The target is the thioredoxin domain of the chloroplastic thioredoxin-like protein HCF164 from Oryza sativa subsp. japonica.

Target sequence: SSASQDAGNPTFPNKDLSRRIALASTIGAVGLFAYQRLDFGGVSLKDLAANATPYEEALSNGKPTVVEFYADWCEVCRELAPDVYKVEQQYKDRVNFVMLNVDNTKWEQELDEFGVEGIPHFAFLDKEGNEEGNVVGRLPKQYFLDNVVALAS

Starting nanobody, numbered sequentially along the chain: EVQLVESGGGLVQPGGSLRLSCAASGFTFRLPRMYWVRQAPGKGLEWVSEISHDGSTTKYPQSVRGRFTISRDNAKNTLYLQMNSLRPEDTAVYYCAKPGPDYPGPGTIPDDDVRGQGTLVTVSS

Predicted starting complex, target first:
Amino acid sequence: SSASQDAGNPTFPNKDLSRRIALASTIGAVGLFAYQRLDFGGVSLKDLAANATPYEEALSNGKPTVVEFYADWCEVCRELAPDVYKVEQQYKDRVNFVMLNVDNTKWEQELDEFGVEGIPHFAFLDKEGNEEGNVVGRLPKQYFLDNVVALAS
Amino acid sequence: EVQLVESGGGLVQPGGSLRLSCAASGFTFRLPRMYWVRQAPGKGLEWVSEISHDGSTTKYPQSVRGRFTISRDNAKNTLYLQMNSLRPEDTAVYYCAKPGPDYPGPGTIPDDDVRGQGTLVTVSS
């Protein structure tokens, strides 16, 4: 069996999530707890950008895309980086994660097209590259995750 | 490349006013906060003012509060400093600045910010 059912979450497509037998829950909980304590606060914006899919590749590979507009001087961008990274690791096979540095002048057209007026700016693109929504500024990890889950469905 | 060009400095009597301008190019001006610093003769750099990306928040040290006003025109890629009630101790080279990667926030002047060549303001009778 697998994780608990999510029947009470109507904002996302309801995937058939199997519930696991509780027999392993204590061991799994301890392992997850230790894992979370081992990987805290080590991910930088530079690390996140190094893992990002190139923008041109993301536009052509048929996967939905999250585009983050950021800058190295952006305090909120640095604050969010560990949480963005964790979500990226969960969804990298189904969703492109692209990072566009606003100090790089090659992206001037994209800044205008996406209406970037502040950073971080997250744009959510479907498989055809059409923008379905955006989020700007400081946000909780769960809110970012929920938008990525919706995009991946 | 990032370029910042200050102008508007000059010689002014105590109690006078000047408006400094900073023309910016080589980056998307509307997105970072911007700030002014100054360097009096024989002294170190002093933070003078800061403005948020949209102009909604401005900050000043006590030495200039009430006399100086920072503003920006994002459509013209220009930063301004209106200086009123000038005093001899305001004599300095004034620089506008764009934050670098290590910018920790207002009241600091990191080595990796980008500044222009500066514009000299002399307040003397």

All structures and binding outcomes described here are computed predictions, not laboratory measurements.

## Variant 1: CDR3 prolines

What happens when the binder takes the substitutions P99L and P101I?

The variant is predicted to bind far worse than the starting design, which remains the template. Binder P99 rests against target W73, and binder P101 against target D72, whereas the variant has no reliable pose. Proline is compact and restricts the backbone, so the larger replacements may disturb both fit and loop shape.

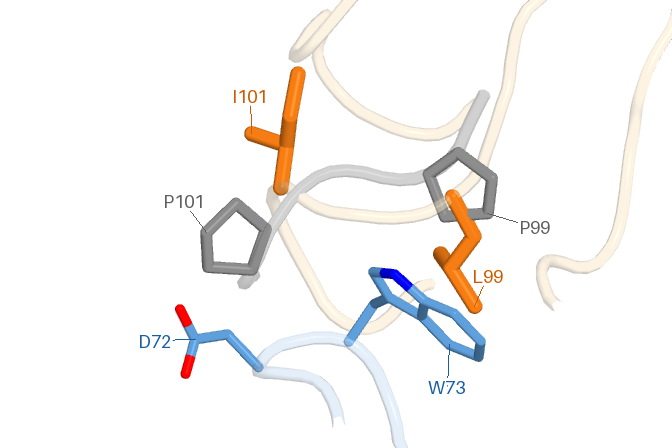
P99L and P101I are laid onto the template's pose, with old side chains gray, new ones orange, and target D72 and W73 blue. Here and below, any dashes link polar atoms that lie close in one sampled model; only those that persist from model to model count as bonds in the text.

## Variant 2: polar residues in CDR1

How does the binder fare with R30S and L31N?

Computed binding drops sharply. In the template, R30 forms salt bridges with target D112 and E117 and a hydrogen bond to the backbone of target V116. Binder L31 nestles among target W73, V102, L111, V116, E117 and G118. The variant cannot be placed confidently, plausibly because serine lacks the charge and reach of arginine while asparagine suits a largely nonpolar patch poorly.

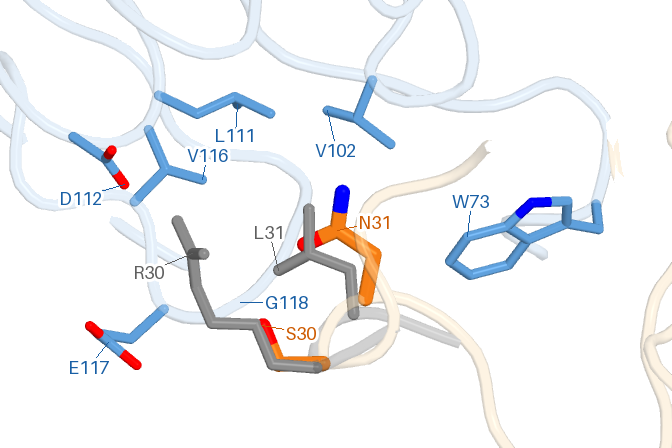
R30S and L31N are overlaid on the template's pose near target W73, V102, L111, D112, V116 and E117.

## Variant 3: alanine at position 32

Is P32A, alone in CDR1, expected to help or hurt?

It is expected to hurt. Binder P32 lies against target W73, and with alanine the binding pose becomes uncertain. Proline rings sit well on aromatic faces, so the loss may reflect a smaller contact surface, a looser CDR1, or both.

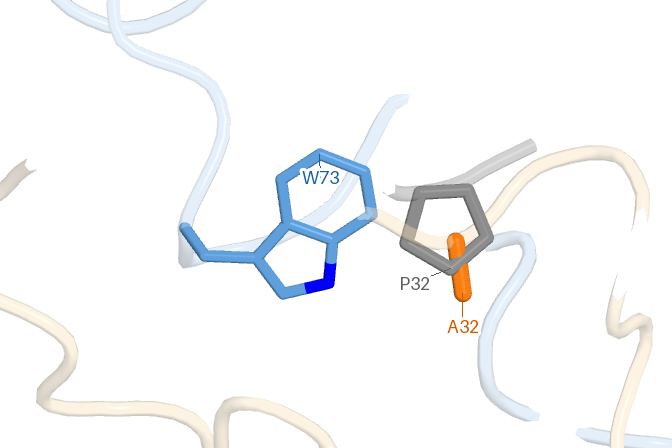
P32A is shown beside target W73.

## Variant 4: positions 27, 28 and 103

What follows from combining F27I and T28Q in CDR1 with Y103R in CDR3?

The variant ranks about the same, and the template is kept. Neither residue at binder position 27 holds a steady target contact, and Q28 leans on target L111 as threonine does. Binder Y103 only grazes target R78, while R103 makes a backbone hydrogen bond to it. These positions may be tolerant here, or opposing effects may cancel.

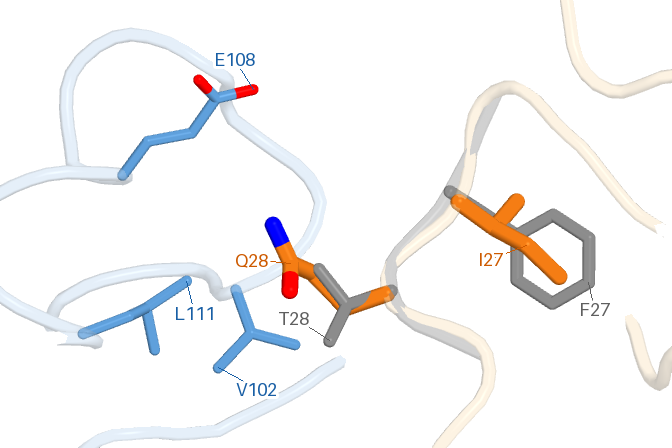
F27I and T28Q appear near target V102, E108 and L111, with the template laid onto the new pose.

## Variant 5: positions 28 and 99

Where does a binder carrying T28H and P99V rank?

It ranks worse than the template. Binder T28 in CDR1 contacts target L111, and P99 in CDR3 contacts target W73, but no dependable pose shows what their replacements do. Valine is nonpolar and close to proline in size, so the ring itself may matter, although the histidine could also be responsible.

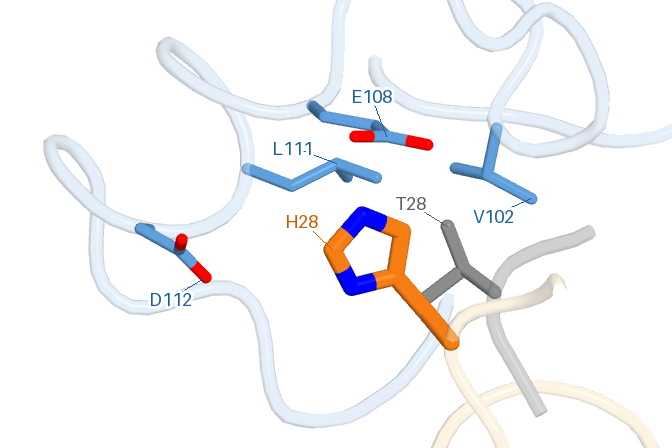
T28H is shown with target V102, E108, L111 and D112.

## Variant 6: positions 33, 103 and 104

What do R33Y in CDR1 and Y103N and P104Q in CDR3 do together?

Computed binding goes up, and this variant becomes the template. Beforehand, binder R33 and P104 only brush target E75, and binder Y103 only brushes target R78. Now Y33 sits against target W73, while N103 and Q104 make backbone hydrogen bonds to target R78. An aromatic ring is a plausible partner for tryptophan, and removing a proline may let the backbone adjust, but no single substitution can be credited.

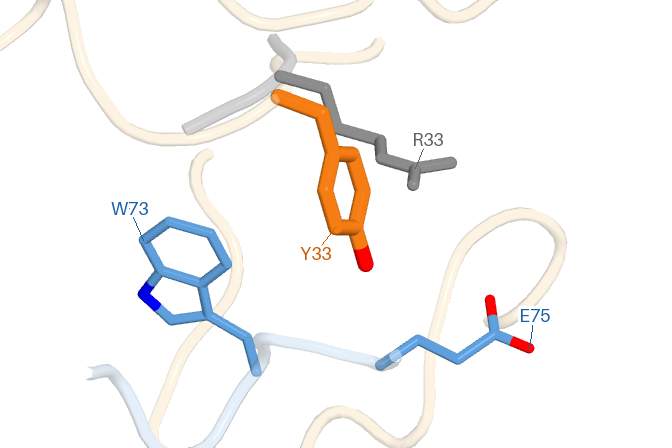
R33Y is shown with target W73 and E75.

## Variant 7: positions 28, 33 and 99

How does the new template respond to T28M, Y33I and P99H?

The result is a much poorer predicted binder, with no trustworthy pose. In the template, T28 meets target L111, and Y33 and P99 both meet target W73. Reshaping the tryptophan's surroundings from CDR1 and CDR3 at once may spoil its fit, though a contribution from the methionine cannot be excluded.

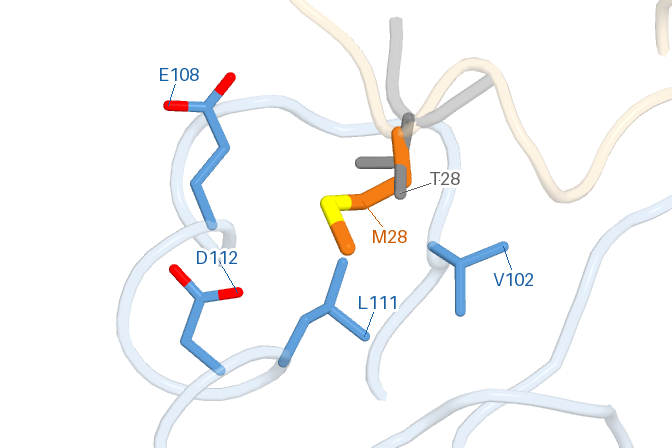
T28M appears alongside target V102, E108, L111 and D112.

## Variant 8: alanine at position 30

What is the effect of R30A in CDR1 on its own?

The variant ranks far worse and has no well-defined pose. Alanine cannot reproduce the arginine's salt bridges to target D112 and E117, nor reach out to bond with the backbone of target V116. Because this substitution stands alone, it points to binder R30 as an anchor, probably because its long, positive side chain complements this acidic patch.

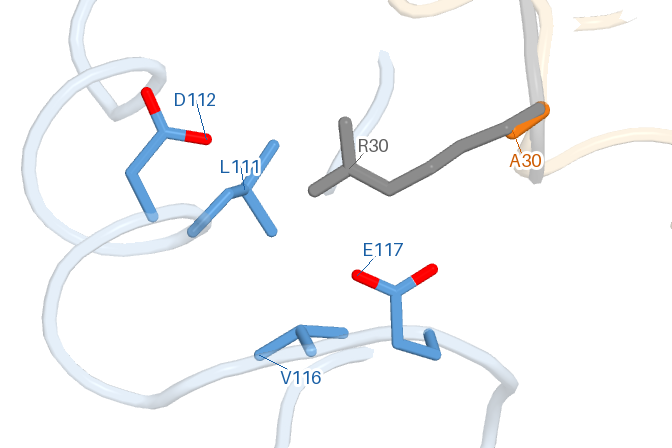
R30A is laid onto the template's pose beside target L111, D112, V116 and E117.

## Variant 9: a pair of tyrosines

Do H53Y in CDR2 and P99Y in CDR3 raise or lower computed binding?

They lower it greatly. Binder H53 makes only glancing contact with target E117 and G118, while binder P99 sits against target W73. The variant's placement is uncertain, so crowding by either tyrosine is only an inference. The result fits the other losses seen when P99 is replaced.

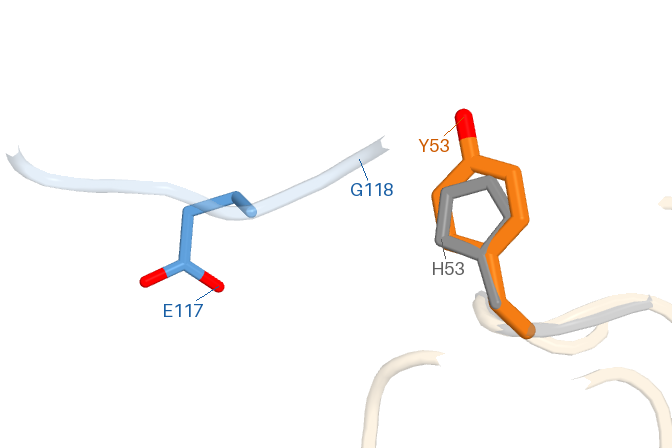
H53Y is overlaid on the template's pose near target E117 and G118.

## Variant 10: proline at position 33

How does Y33P in CDR1 compare with the template?

It is predicted to bind better and is carried forward. Both tyrosine and proline lie against target W73, so the contacts alone do not explain the gain. A second proline beside binder P32 may hold CDR1 in a suitable shape while still offering the tryptophan a nonpolar ring.

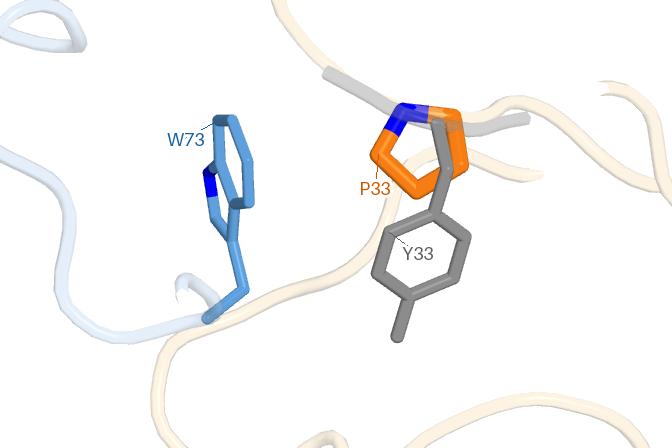
Y33P is shown next to target W73.

## Variant 11: positions 33 and 100

What comes of pairing P33L in CDR1 with G100D in CDR3?

The pair is expected to hurt badly, and no convincing pose emerges. In the template, P33 presses on target W73 and G100 lightly touches it. Leucine gives up proline's rigidity, while aspartate adds charge near the tryptophan and restricts the backbone more than glycine does. Either could account for the loss.

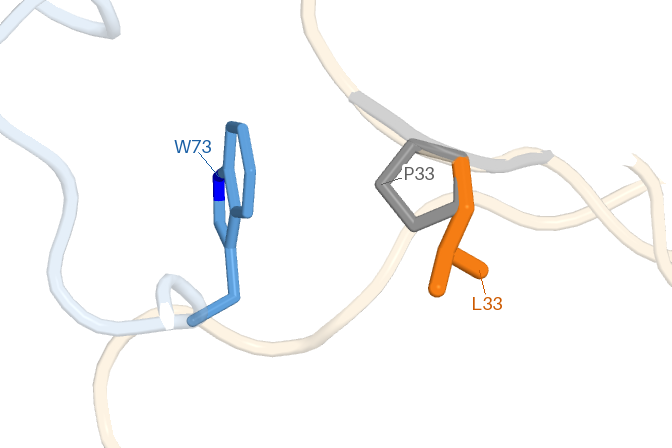
P33L is laid onto the template's pose beside target W73.

## Variant 12: positions 32, 101 and 104

How does the binder do with P32T in CDR1 plus P101E and Q104D in CDR3?

It is predicted to bind far worse, and its pose shifts. T32 keeps the proline's contact with target W73, but E101 puts a negative charge close to target D72, where P101 rests in the template. Binder D104 loses the glutamine's faint contact with target R78. Charge repulsion is a plausible contributor. New hydrogen bonds from binder T28 and H53 to the backbones of target V102 and E117, respectively, do not compensate.

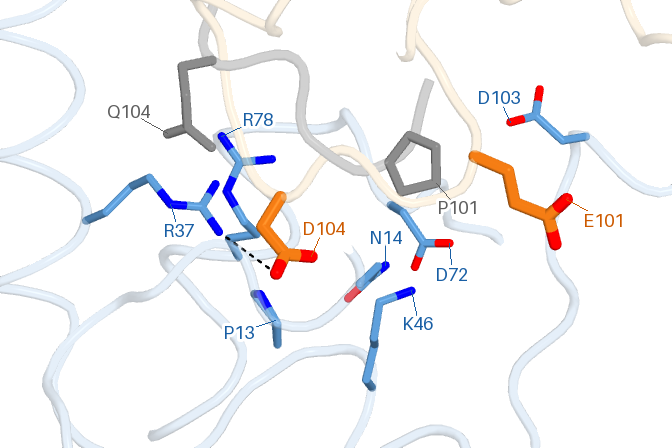
P101E and Q104D appear with target residues including D72, R78 and D103, with the template laid onto the new pose.

## Variant 13: positions 32 and 99

What happens when the binder receives P32L and P99V?

Computed binding falls steeply, leaving the pose unresolved. Both prolines contact target W73 in the template, one from CDR1 and one from CDR3. Since leucine and valine are also nonpolar, hydrophobicity alone seems insufficient here, and ring shape or backbone restraint probably matters.

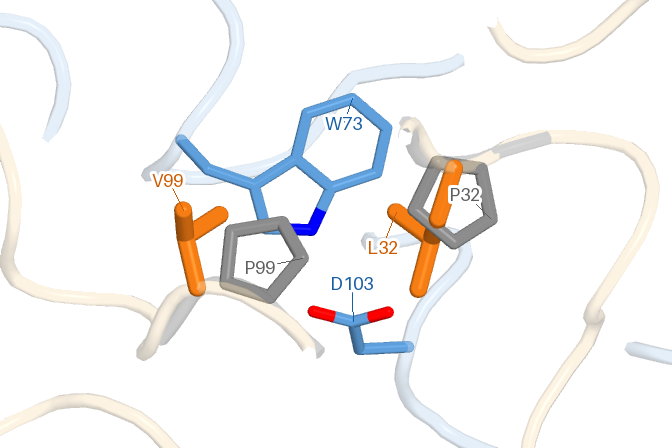
P32L and P99V are overlaid on the template's pose with target W73 and D103.

## Variant 14: positions 103 and 112

Where does the variant with N103Y and D112T, both in the binder's CDR3, rank?

It ranks better and becomes the template. Binder N103 only skims target W73 and R78, whereas Y103, the residue also found in the starting design, packs against W73 and makes a backbone hydrogen bond to R78. Binder position 112 has no steady target contact before or after. The tyrosine is therefore the likelier cause, though an indirect effect of threonine remains possible.

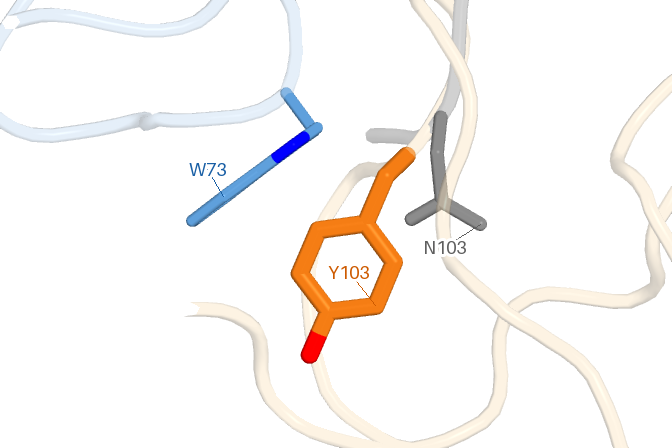
N103Y is shown beside target W73.

## Variant 15: positions 26, 32 and 105

What do G26Q and P32Q in CDR1 do alongside G105W in CDR3?

They give a far poorer predicted binder. Binder position 26 still grazes target T105, and W105 loses the glycine's light touch on target E75. Binder Q32 stays against target W73 and adds hydrogen bonds to it and to target D103, while binder T28 gains one to the backbone of target V102. These contacts do not explain the drop. Replacing two glycines and a proline may carry a cost in loop shape.

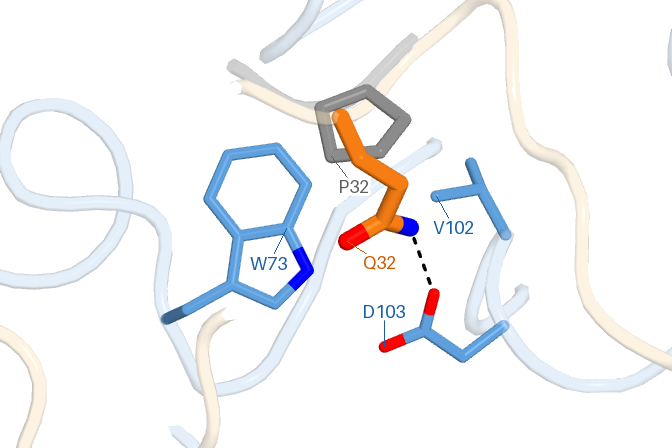
P32Q is shown with target W73, V102 and D103.

## Variant 16: valine at position 31

Is L31V in CDR1 expected to help or hurt?

Computed binding goes down. In the current template, L31 contacts target V102, L111, V116 and E117. Valine keeps V102 but trades the others for target W73 and I119. Leucine's extra reach seems to suit this patch better than a shorter side chain that branches near the backbone.

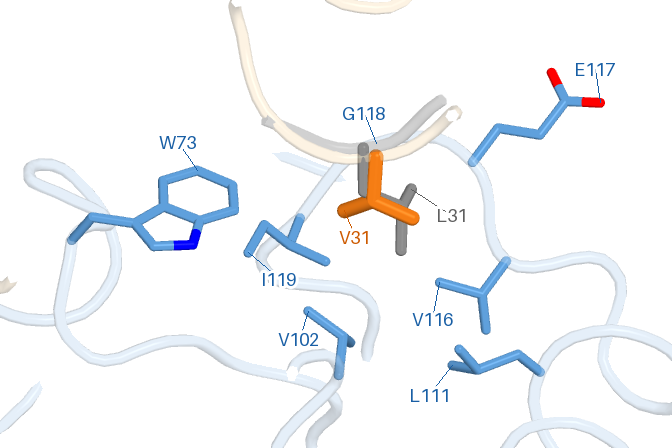
L31V appears among target W73, V102, L111, V116, E117 and I119.

## Variant 17: arginine at position 103

What does Y103R in CDR3 do on its own?

The variant is predicted to bind worse. Like tyrosine, arginine lies against target W73 and makes a backbone hydrogen bond to target R78, so the contacts offer no clear reason. An aromatic ring may fit better, or positive charge near R78 may be unfavorable. Any such effect appears to depend on context, since variant 4 includes the same substitution and ranks level with its template.

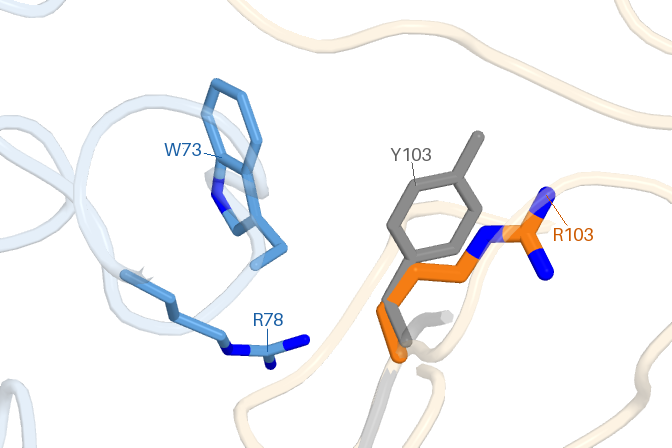
Y103R appears with target W73 and R78, with the template laid onto the new pose.

## The best design and the target's preferences

Variant 14 is the best design overall. It differs from the start by R33P, P104Q and D112T, ranks far better, and has a confidently predicted interface.

Its sequence: EVQLVESGGGLVQPGGSLRLSCAASGFTFRLPPMYWVRQAPGKGLEWVSEISHDGSTTKYPQSVRGRFTISRDNAKNTLYLQMNSLRPEDTAVYYCAKPGPDYQGPGTIPDTDVRGQGTLVTVSS

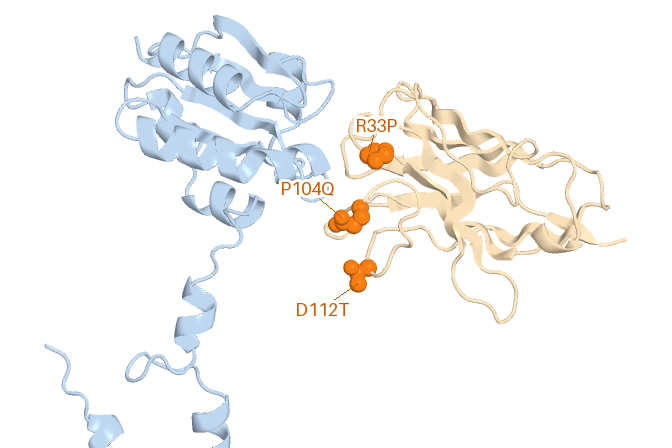
The final complex shows the target in pale blue and the binder in pale orange, with side chains that differ from the start as orange spheres.

The predictions favor a binder that surrounds target W73 with rings: prolines at 32, 33 and 99, and tyrosine at 103. Single substitutions support P32 over alanine, P33 over tyrosine and Y103 over arginine. The case for P99 is less direct, because every variant replacing it ranks lower but also carries other changes.

They also favor a long, positive arginine at binder position 30, facing target D112 and the V116 backbone, and a nonpolar leucine at 31, reaching target V102, L111 and V116. The interface is completed by binder T28 on target L111, binder P101 on target D72, and a salt bridge from binder K98, which no variant alters, to target D103.

The predictions argue against shortening binder R30 or L31 and against exchanging the prolines around target W73, even for other nonpolar residues. An acidic side chain beside target D72 is probably best avoided too. Added hydrogen bonds do not guarantee better predicted binding when they come with the loss of these prolines.